Designing a nanobody against a Salinisphaera orenii GAF domain-containing protein

The starting design is a nanobody that meets its target, a GAF domain-containing protein from Salinisphaera orenii, mainly through CDR2, with help from CDR1, CDR3 and the framework. All structures and binding outcomes here come from computer prediction, and none is measured in the laboratory.

Target sequence: MDEVLEQLATAVESDDLEALVRPFLSILERVSGLESTYMTRIDTDRGIQDILFARNSGDLTVAEGLTVPWGDTLCKRALEDDVTWATDVPTRWGDSAAAGELGLVTYVNEPVTIGDDRVYGTCAARARRGCRKRPTRAA

Starting nanobody: EVQLVESGGGLVQTGGSLRLSCTASGSILSLQDMGWYRQVPGTQYELVAGIYDYFFIKYEDSVKGRFTISRDNAKNTLYLQMNSLKPEDTGMYYCAGRKPGRSELSWGQGTQVTVSS

Here is the predicted structure of the unmutated complex.
């Protein structure tokens, strides 16, 4: 992990960032078993994040190429709580709509500062499999 | 409070396509979670497609590969592109969303989709 993060820091200012990150997300998915792996760029002063790259191998999909508010996202909760690995998402962040509606059980956030103090997060998530009923919303 | 207004429903034959629109009264990016729900008479509401934390996308299994949820921030509009429609897709379709930190969804009025044999 540390060697890959150092390679990312070196590549961040080049058009080759995508070529480095996409294979890394593939490796992370194989090693961790987490079905969605993605990289974001975070601007906490403006309250926004860019979803740069995403790899999705299961039902959970992370949309890439977006600039979105920081909001009350799981990325923000993990960063503010200084949590890098959570296997207890329903207990820890049970009031998160994303956690509940998506059935997330595991969330990983590895923040890194690259270049001109830009904060990047390498994130991964997995929904619970098997017999668990998916939540449905009654209006 | 955000108001959501759906449009684009109608009657279509099996195999046809429809595009649903949901226009928000304010900035659509004020809504951290948004989705399309449907109700067939006599059943509970079910999520069709949702966007959570602005960027996590989930589809109900029966629509996966046929339906696409998307958002146009400049137009303050959430879309549902529905292709290869089946009679089982018939129902009232609702747009719903919520702001950061809120537990309750704000709902639109609904738009009827009817898929004939």
């Amino acid at each position: 992990m540390d060697e890959v993060l150092e390679q990312l820091a070196t590549a961040v200012e080049s058009d080759d960032l995508e070529a480095l990150v996409r294979p890394f997300l593939s490796i992370l998915e194989r090693v961790s078993g987490l079905e969605s792996t993605y990289m974001t760029r975070i601007d906490t002063d403006r309250g926004i994040q860019d979803i740069l790259f995403a790899r999705n191998s299961g039902d959970l999909t992370v949309a890439e190429g977006l600039t979105v508010p920081w909001g009350d996202t799981l990325c923000k909760r993990a960063l503010e709580d200084d949590v890098t690995w959570a296997t207890d998402v329903p207990t820890r962040w049970g009031d998160s709509a994303a956690a509940g509606e998506l059935g997330l059980v595991t969330y990983v956030n590895e923040p890194v500062t690259i270049g001109d103090d830009r904060v990047y997060g390498t994130c991964a998530a997995r929904a619970r499999r098997g017999c668990r009923k998916r939540p449905t919303r009654a209006a | 409070e955000v108001q959501l207004v759906e449009s684009g429903g109608g009657l279509v034959q099996t195999g046809g396509s429809l595009r649903l629109s949901c226009t928000a009264s304010g900035s659509i990016l004020s809504l951290q979670d948004m989705g399309w729900y449907r109700q067939v008479p006599g059943t509970q509401y079910e999520l069709v497609a949702g966007i959570y934390d602005y960027f996590f996308i989930k589809y109900e299994d029966s629509v996966k590969g046929r339906f696409t949820i998307s958002r146009d921030n400049a137009k303050n509009t959430l879309y549902l592109q529905m292709n290869s429609l089946k009679p089982e897709d018939t129902g009232m379709y609702y747009c719903a969303g919520r702001k950061p930190g809120r537990s309750e969804l704000s709902w639109g009025q609904g738009t009827q989709v009817t898929v004939s044999s």

Numbering is sequential along each chain, with no antibody scheme, and residues are the nanobody's unless marked as the target's. In CDR2, F55 and F56 rest on a largely hydrophobic patch around target Y38 and V62, while the backbones of F55 and I57 hydrogen-bond to those of target A63 and T61. Each mutant is made from the current lead, initially this design, and compared with it.

Q: D33 in CDR1 only grazes target A97. What does D33R do?

A: The modelled interaction gets weaker. Arginine forms a salt bridge with target E101, but Q32, Y52 and Y54 each lose some packing, which may cost more than the bridge returns.

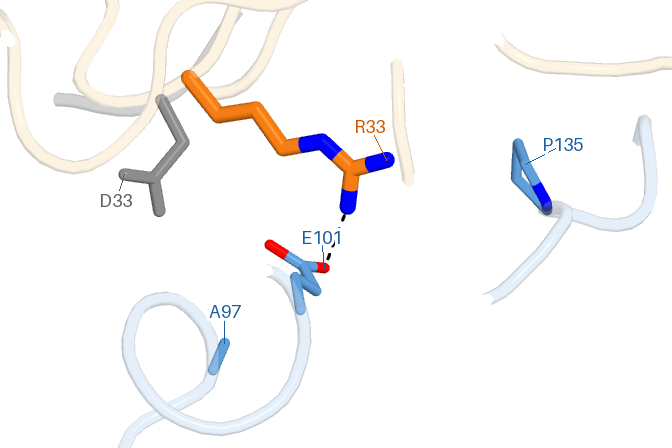
D33R near target A97 and E101, with the old side chain gray, the new one orange and target residues blue. These views use one predicted model apiece and draw its polar contacts as dashes; only those that persist from model to model count as bonds in the text.

Q: L105 in CDR3 has no lasting contact with the target. What does L105Q do?

A: Predicted binding stays about the same. Glutamine finds no partner either, which probably explains the indifference.

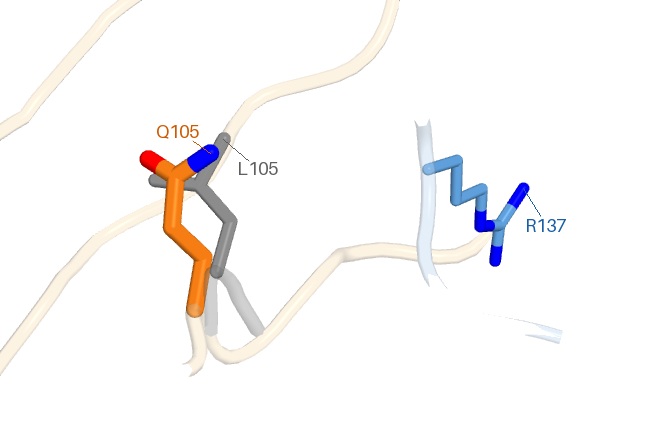
L105Q with target R137.

Q: F55 in CDR2 lies against target Y38, I51 and V62. What follows from F55W?

A: The modelled interaction hardly changes, so F55 stays. Tryptophan keeps the backbone hydrogen bond and also reaches target Q49, V68, T73 and C75. The site apparently accepts a larger ring without rewarding it.

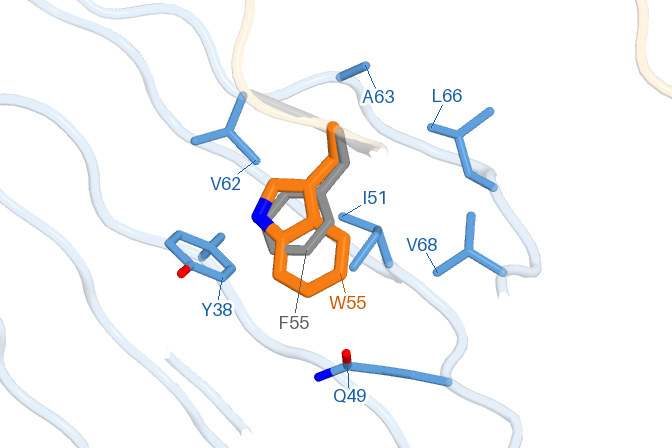
F55W among target Y38, Q49, I51, V62 and V68.

Q: R98 in CDR3 leans on target A97. What does R98G do?

A: It weakens the modelled interaction. Glycine has no side chain to reach the target, and Y54 loses touch with target G71. The added flexibility may also unsettle CDR3.

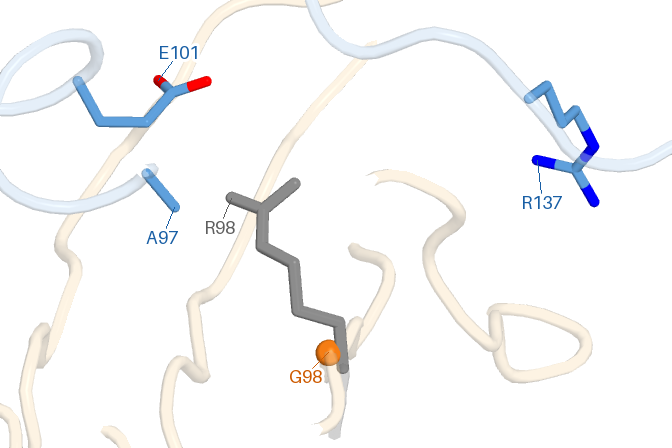
R98G near target A97 and E101.

Q: Y54 covers target V68, P69, G71 and T73, F55 occupies the hydrophobic patch, and Y59 has no regular partner. What happens with Y54F, F55H and Y59R together in CDR2?

A: There is no clear change in the modelled interaction. F54 keeps its contacts except target G71, H55 retains target Y38 and I51 but loses V62 and the backbone bond, and R59 stays unengaged. Keeping rings at 54 and 55 may preserve enough of the fit.

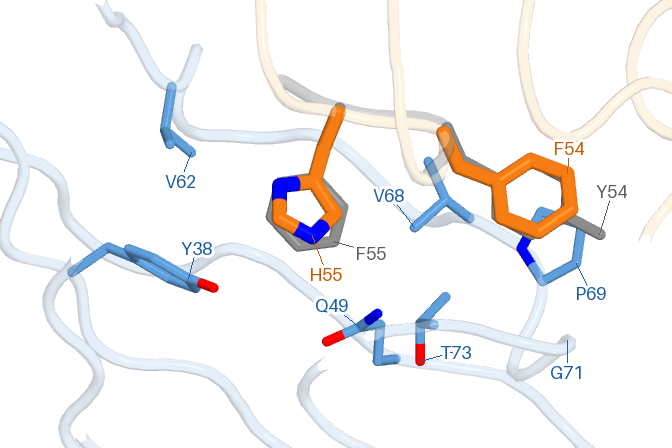
F55H and Y54F with target Y38, V62, V68, P69 and T73.

Q: Beside F55, F56 touches target Y38, L60, V62 and L102, while E104 in CDR3 has no stable contact. How does a mutant with F55V, F56Q and E104Q fare?

A: Its modelled interaction is weaker, and the nanobody shifts position. V55 touches target I51 and V68, Q56 hydrogen-bonds to target S36, R126 and the T61 backbone, and Q104 stays free. The new polar bonds probably cannot replace the aromatic cover over the patch, though no substitution is isolated.

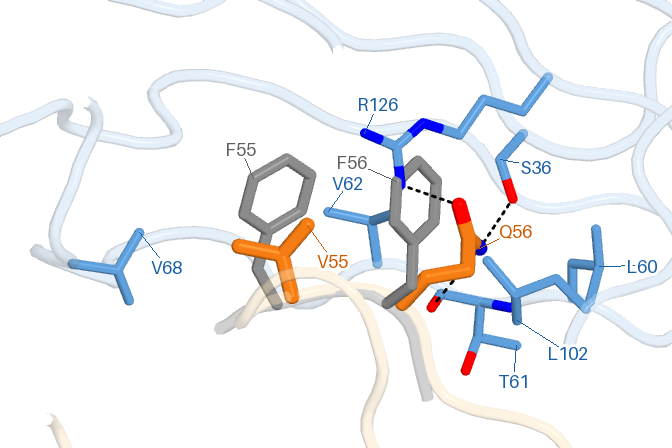
F55V and F56Q with target S36, T61, V62, V68, L102 and R126.

Q: Y54 spreads over target V68, P69, G71 and T73. What does Y54D do?

A: The modelled interaction becomes far weaker, and no reliable binding position emerges. A plausible cause is the cost of pressing a charge, stripped of water, against this mostly nonpolar surface.

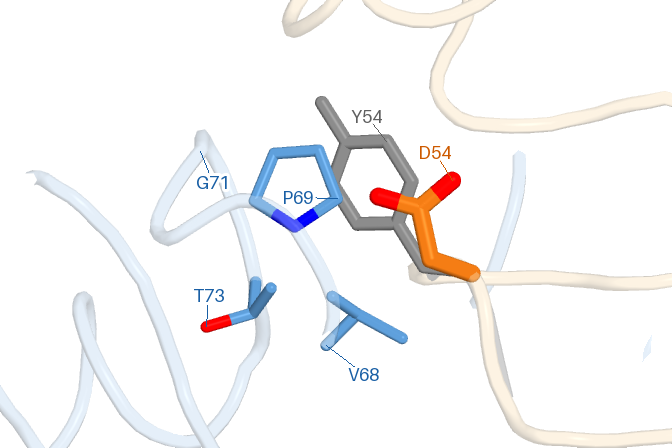
Y54D with target V68, P69, G71 and T73.

Q: G101 in CDR3 just brushes target D72. What does G101N do?

A: The modelled interaction holds about level. Asparagine settles against target D72 while P100 leaves target G71, perhaps an even trade.

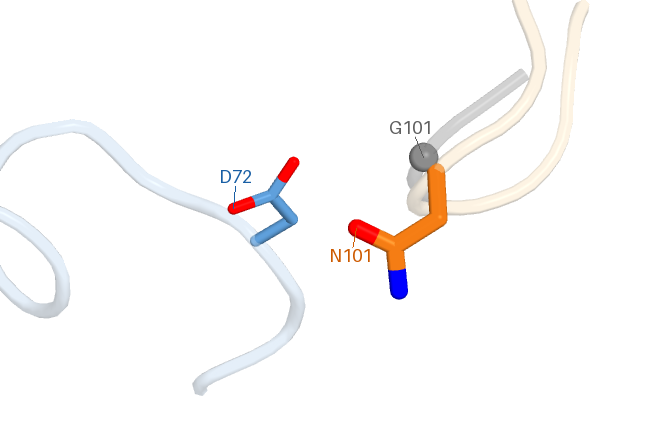
G101N beside target D72.

Q: Y54 covers the stretch around target P69, R98 touches target A97, and E104 is unengaged. What comes of Y54I, R98F and E104W?

A: This mutant has a much weaker modelled interaction and cannot be placed with confidence. All the new side chains are hydrophobic, but there are no dependable contacts to show which does the harm.

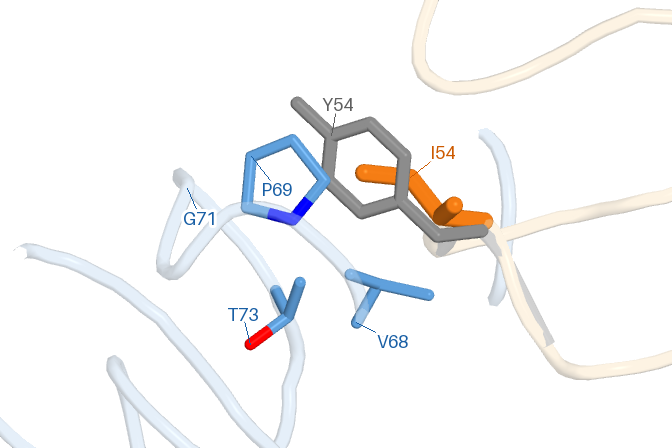
Y54I with target V68, P69, G71 and T73.

Q: L29 in CDR1 touches target P69, Y52 in CDR2 meets target A98, E101 and L102, and Y54 lies over target V68, P69, G71 and T73. What do L29F, Y52L and Y54S do together?

A: The modelled interaction gets stronger, and the current lead now carries all three. F29 spans target V68 and P69, L52 keeps target L102, and S54 keeps target V68. Framework Y37 gains a hydrogen bond to target E101, with which R98 also forms a salt bridge in this design. F29 may take over from the ring at 54 while the smaller L52 opens access to target E101, but the credit cannot be divided.

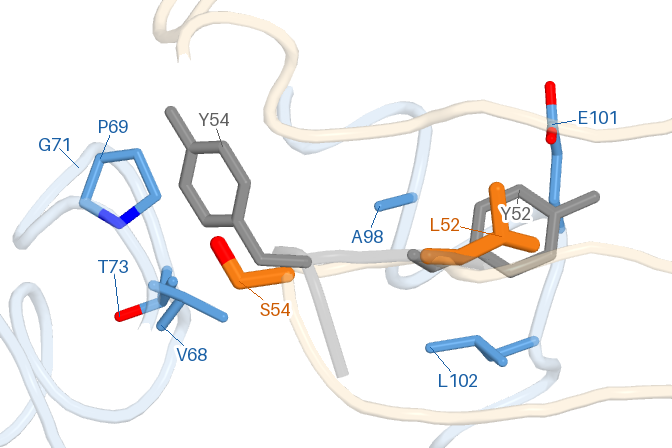
Y54S and Y52L with target V68, P69, A98, E101 and L102.

Q: S54 touches target V68, R98 pairs with target E101, and S103 in CDR3 skims target A97. What happens with S54Y, R98K and S103E?

A: The modelled interaction weakens sharply. Y54 regains target P69 and T73, but K98 makes no salt bridge, E103 finds no partner, and Y37 loses its hydrogen bond. Losing hold of target E101 is a likely cause, although the other changes may contribute.

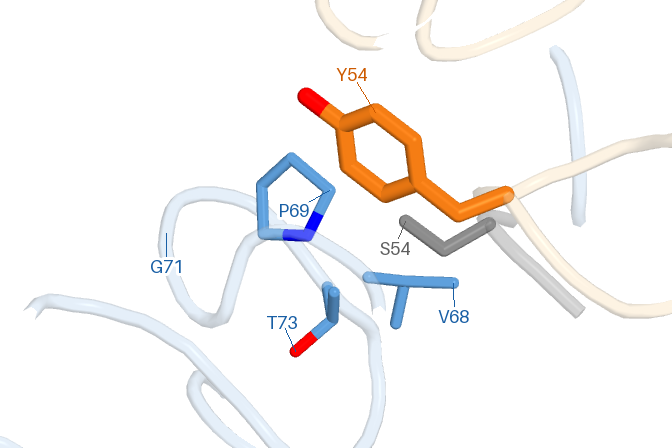
S54Y with target V68, P69, G71 and T73.

Q: F55 sits in the hydrophobic patch, R98 bridges to target E101, and G101 grazes target D72. What do F55N, R98D and G101E do?

A: They leave the modelled interaction far weaker, with no trustworthy arrangement of the complex. The mutant removes a ring and adds acids near the acidic target E101 and D72, and any of these could be responsible.

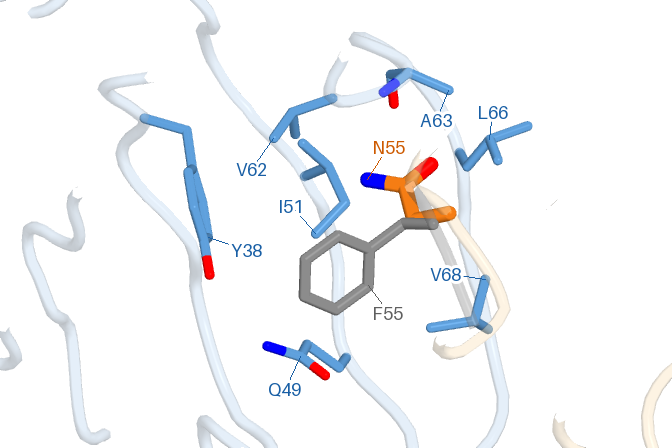
F55N laid onto the current lead's pose, with target Y38, I51, V62 and A63.

Q: S54 rests against target V68. What does S54K do?

A: A much weaker modelled interaction results. Lysine adds contacts with target P69 and T73 and a hydrogen bond to the target G71 backbone, while P100 loses target G71. Taken with Y54D, this suggests that the site tolerates neither charge.

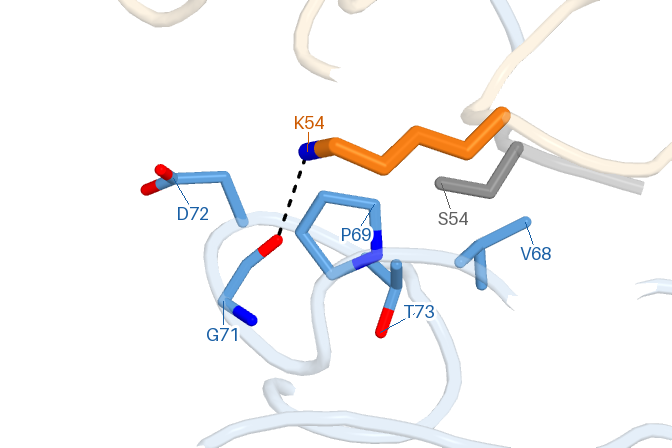
S54K with target V68, P69, G71 and T73.

Q: F55 contacts target Y38, I51 and V62, and its backbone pairs with target A63. What does F55Y do?

A: It strengthens the modelled interaction and joins the current lead. Tyrosine keeps those contacts and adds a hydrogen bond to target Y38. Its hydroxyl probably supplies a well-placed polar link that the bulk of tryptophan did not.

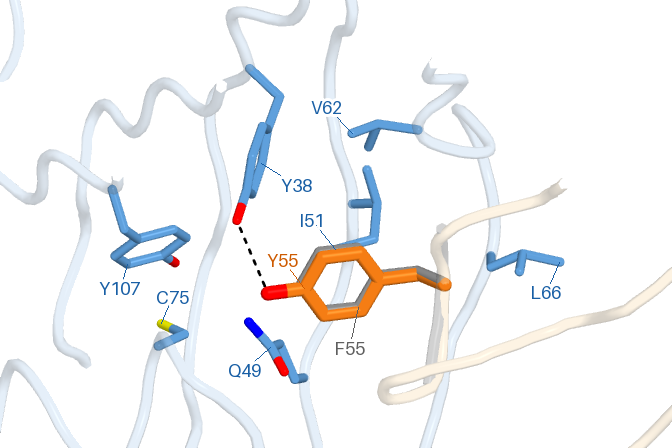
F55Y with target Y38, Q49, I51 and V62.

Q: K58 in CDR2 lies along target L102 and hydrogen-bonds to the target E101 backbone. What does K58R do?

A: The modelled interaction grows stronger, so the current lead takes R58. Arginine bonds to the target L102 backbone and lies against target R132 despite their like charges. Elsewhere, Y37 gains packing with target E101 and framework V40 with target R134. A small resettling of the nanobody may matter more than the arginine's own contacts.

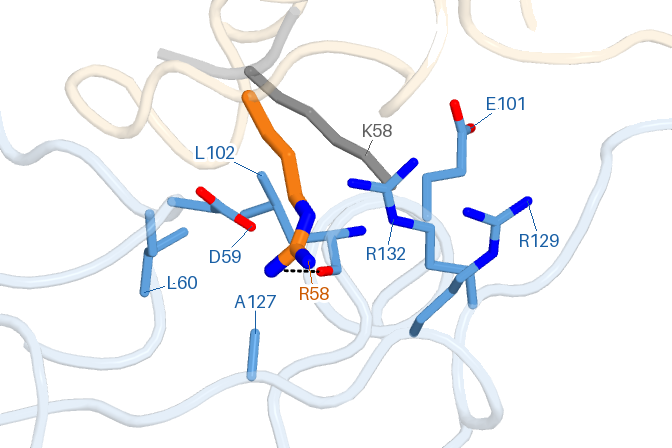
K58R with target E101, L102 and R132.

Q: R98 touches target A97 and forms a salt bridge with target E101. What does R98Q do?

A: The modelled interaction is far weaker. Glutamine holds no lasting contact, and framework Y37, V40 and Y45 lose links to target R134 and P135. This lone substitution suggests that arginine anchors this side of the interface, consistent with the decline in every mutant that replaces it.

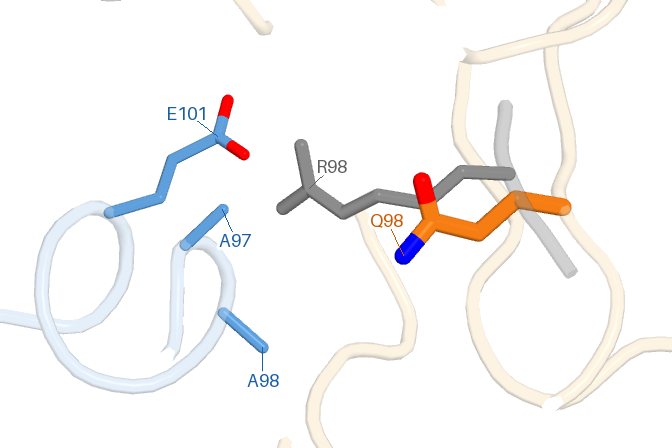
R98Q with target A97, A98 and E101.

Q: G101 makes only glancing contact with target D72. What does G101L do?

A: Here the modelled interaction weakens. Leucine presses against target D72, while Q32, V40 and Y45 each lose a contact. A greasy side chain probably suits this acidic neighbour less well than the polar asparagine tolerated earlier.

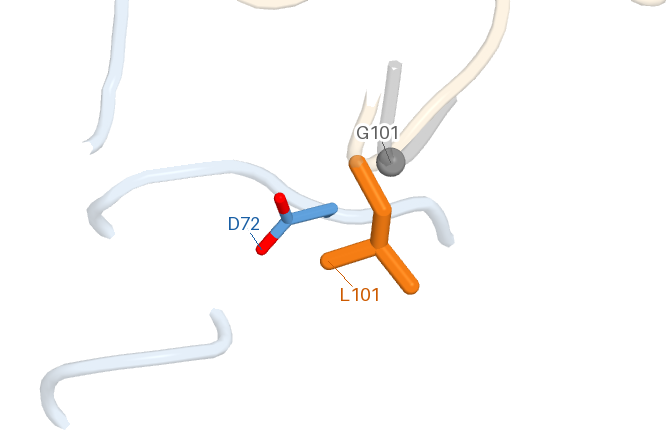
G101L beside target D72.

Q: R58 touches target L102 and R132 and hydrogen-bonds to the target L102 backbone. What does R58A do?

A: The modelled interaction is about unchanged, and R58 stays. Alanine scarcely reaches either residue, so the arginine's contacts appear dispensable and do not explain its advantage over lysine.

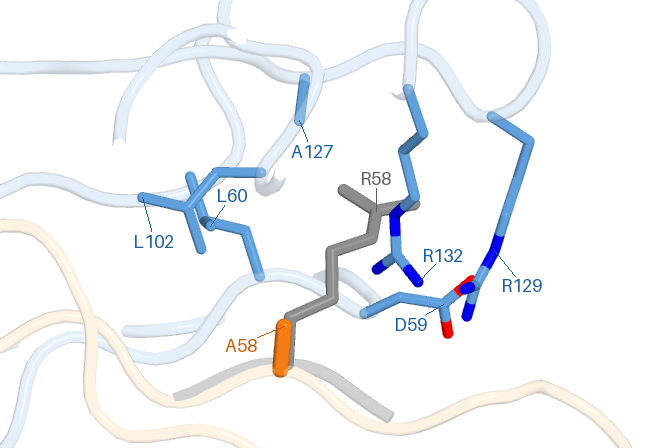
R58A with target L102 and R132.

The best design overall carries L29F, Y52L, Y54S, F55Y and K58R. Its modelled interaction is far stronger than the starting design's, and its interface is confidently predicted.

Final nanobody: EVQLVESGGGLVQTGGSLRLSCTASGSIFSLQDMGWYRQVPGTQYELVAGILDSYFIRYEDSVKGRFTISRDNAKNTLYLQMNSLKPEDTGMYYCAGRKPGRSELSWGQGTQVTVSS

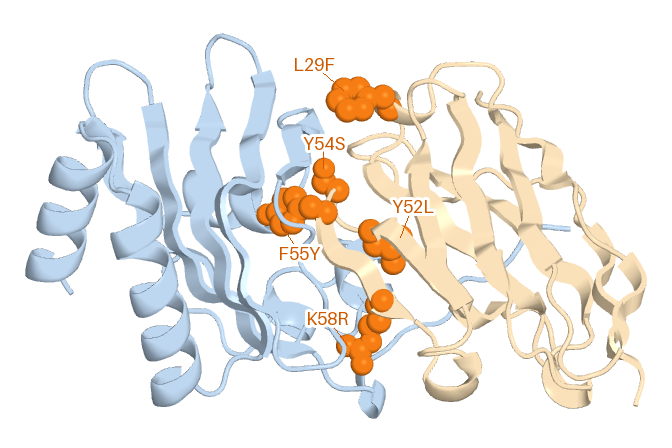
The final complex, with the target pale blue, the nanobody pale orange and side chains that differ from the start as orange spheres.

For this target, the predictions favor aromatic side chains at 55 and 56 over the patch formed by target Y38, I51, L60, V62 and L102, with the CDR2 backbone paired to target T61 and A63. Tyrosine does best at 55, where it hydrogen-bonds to target Y38, while the case for F56 rests on its contacts and a combined mutant. They also favor arginine at 98, sharing target E101 with Y37, and the combination of aromatic F29, hydrophobic L52 and small, neutral S54. Framework contacts with target R134, P135 and R137 extend the interface. Position 58 accepts arginine or alanine, and 101 accepts glycine or asparagine. The predictions argue against a charge at 54, arginine at 33, leucine at 101, replacing R98, or removing the rings at 55 and 56 together.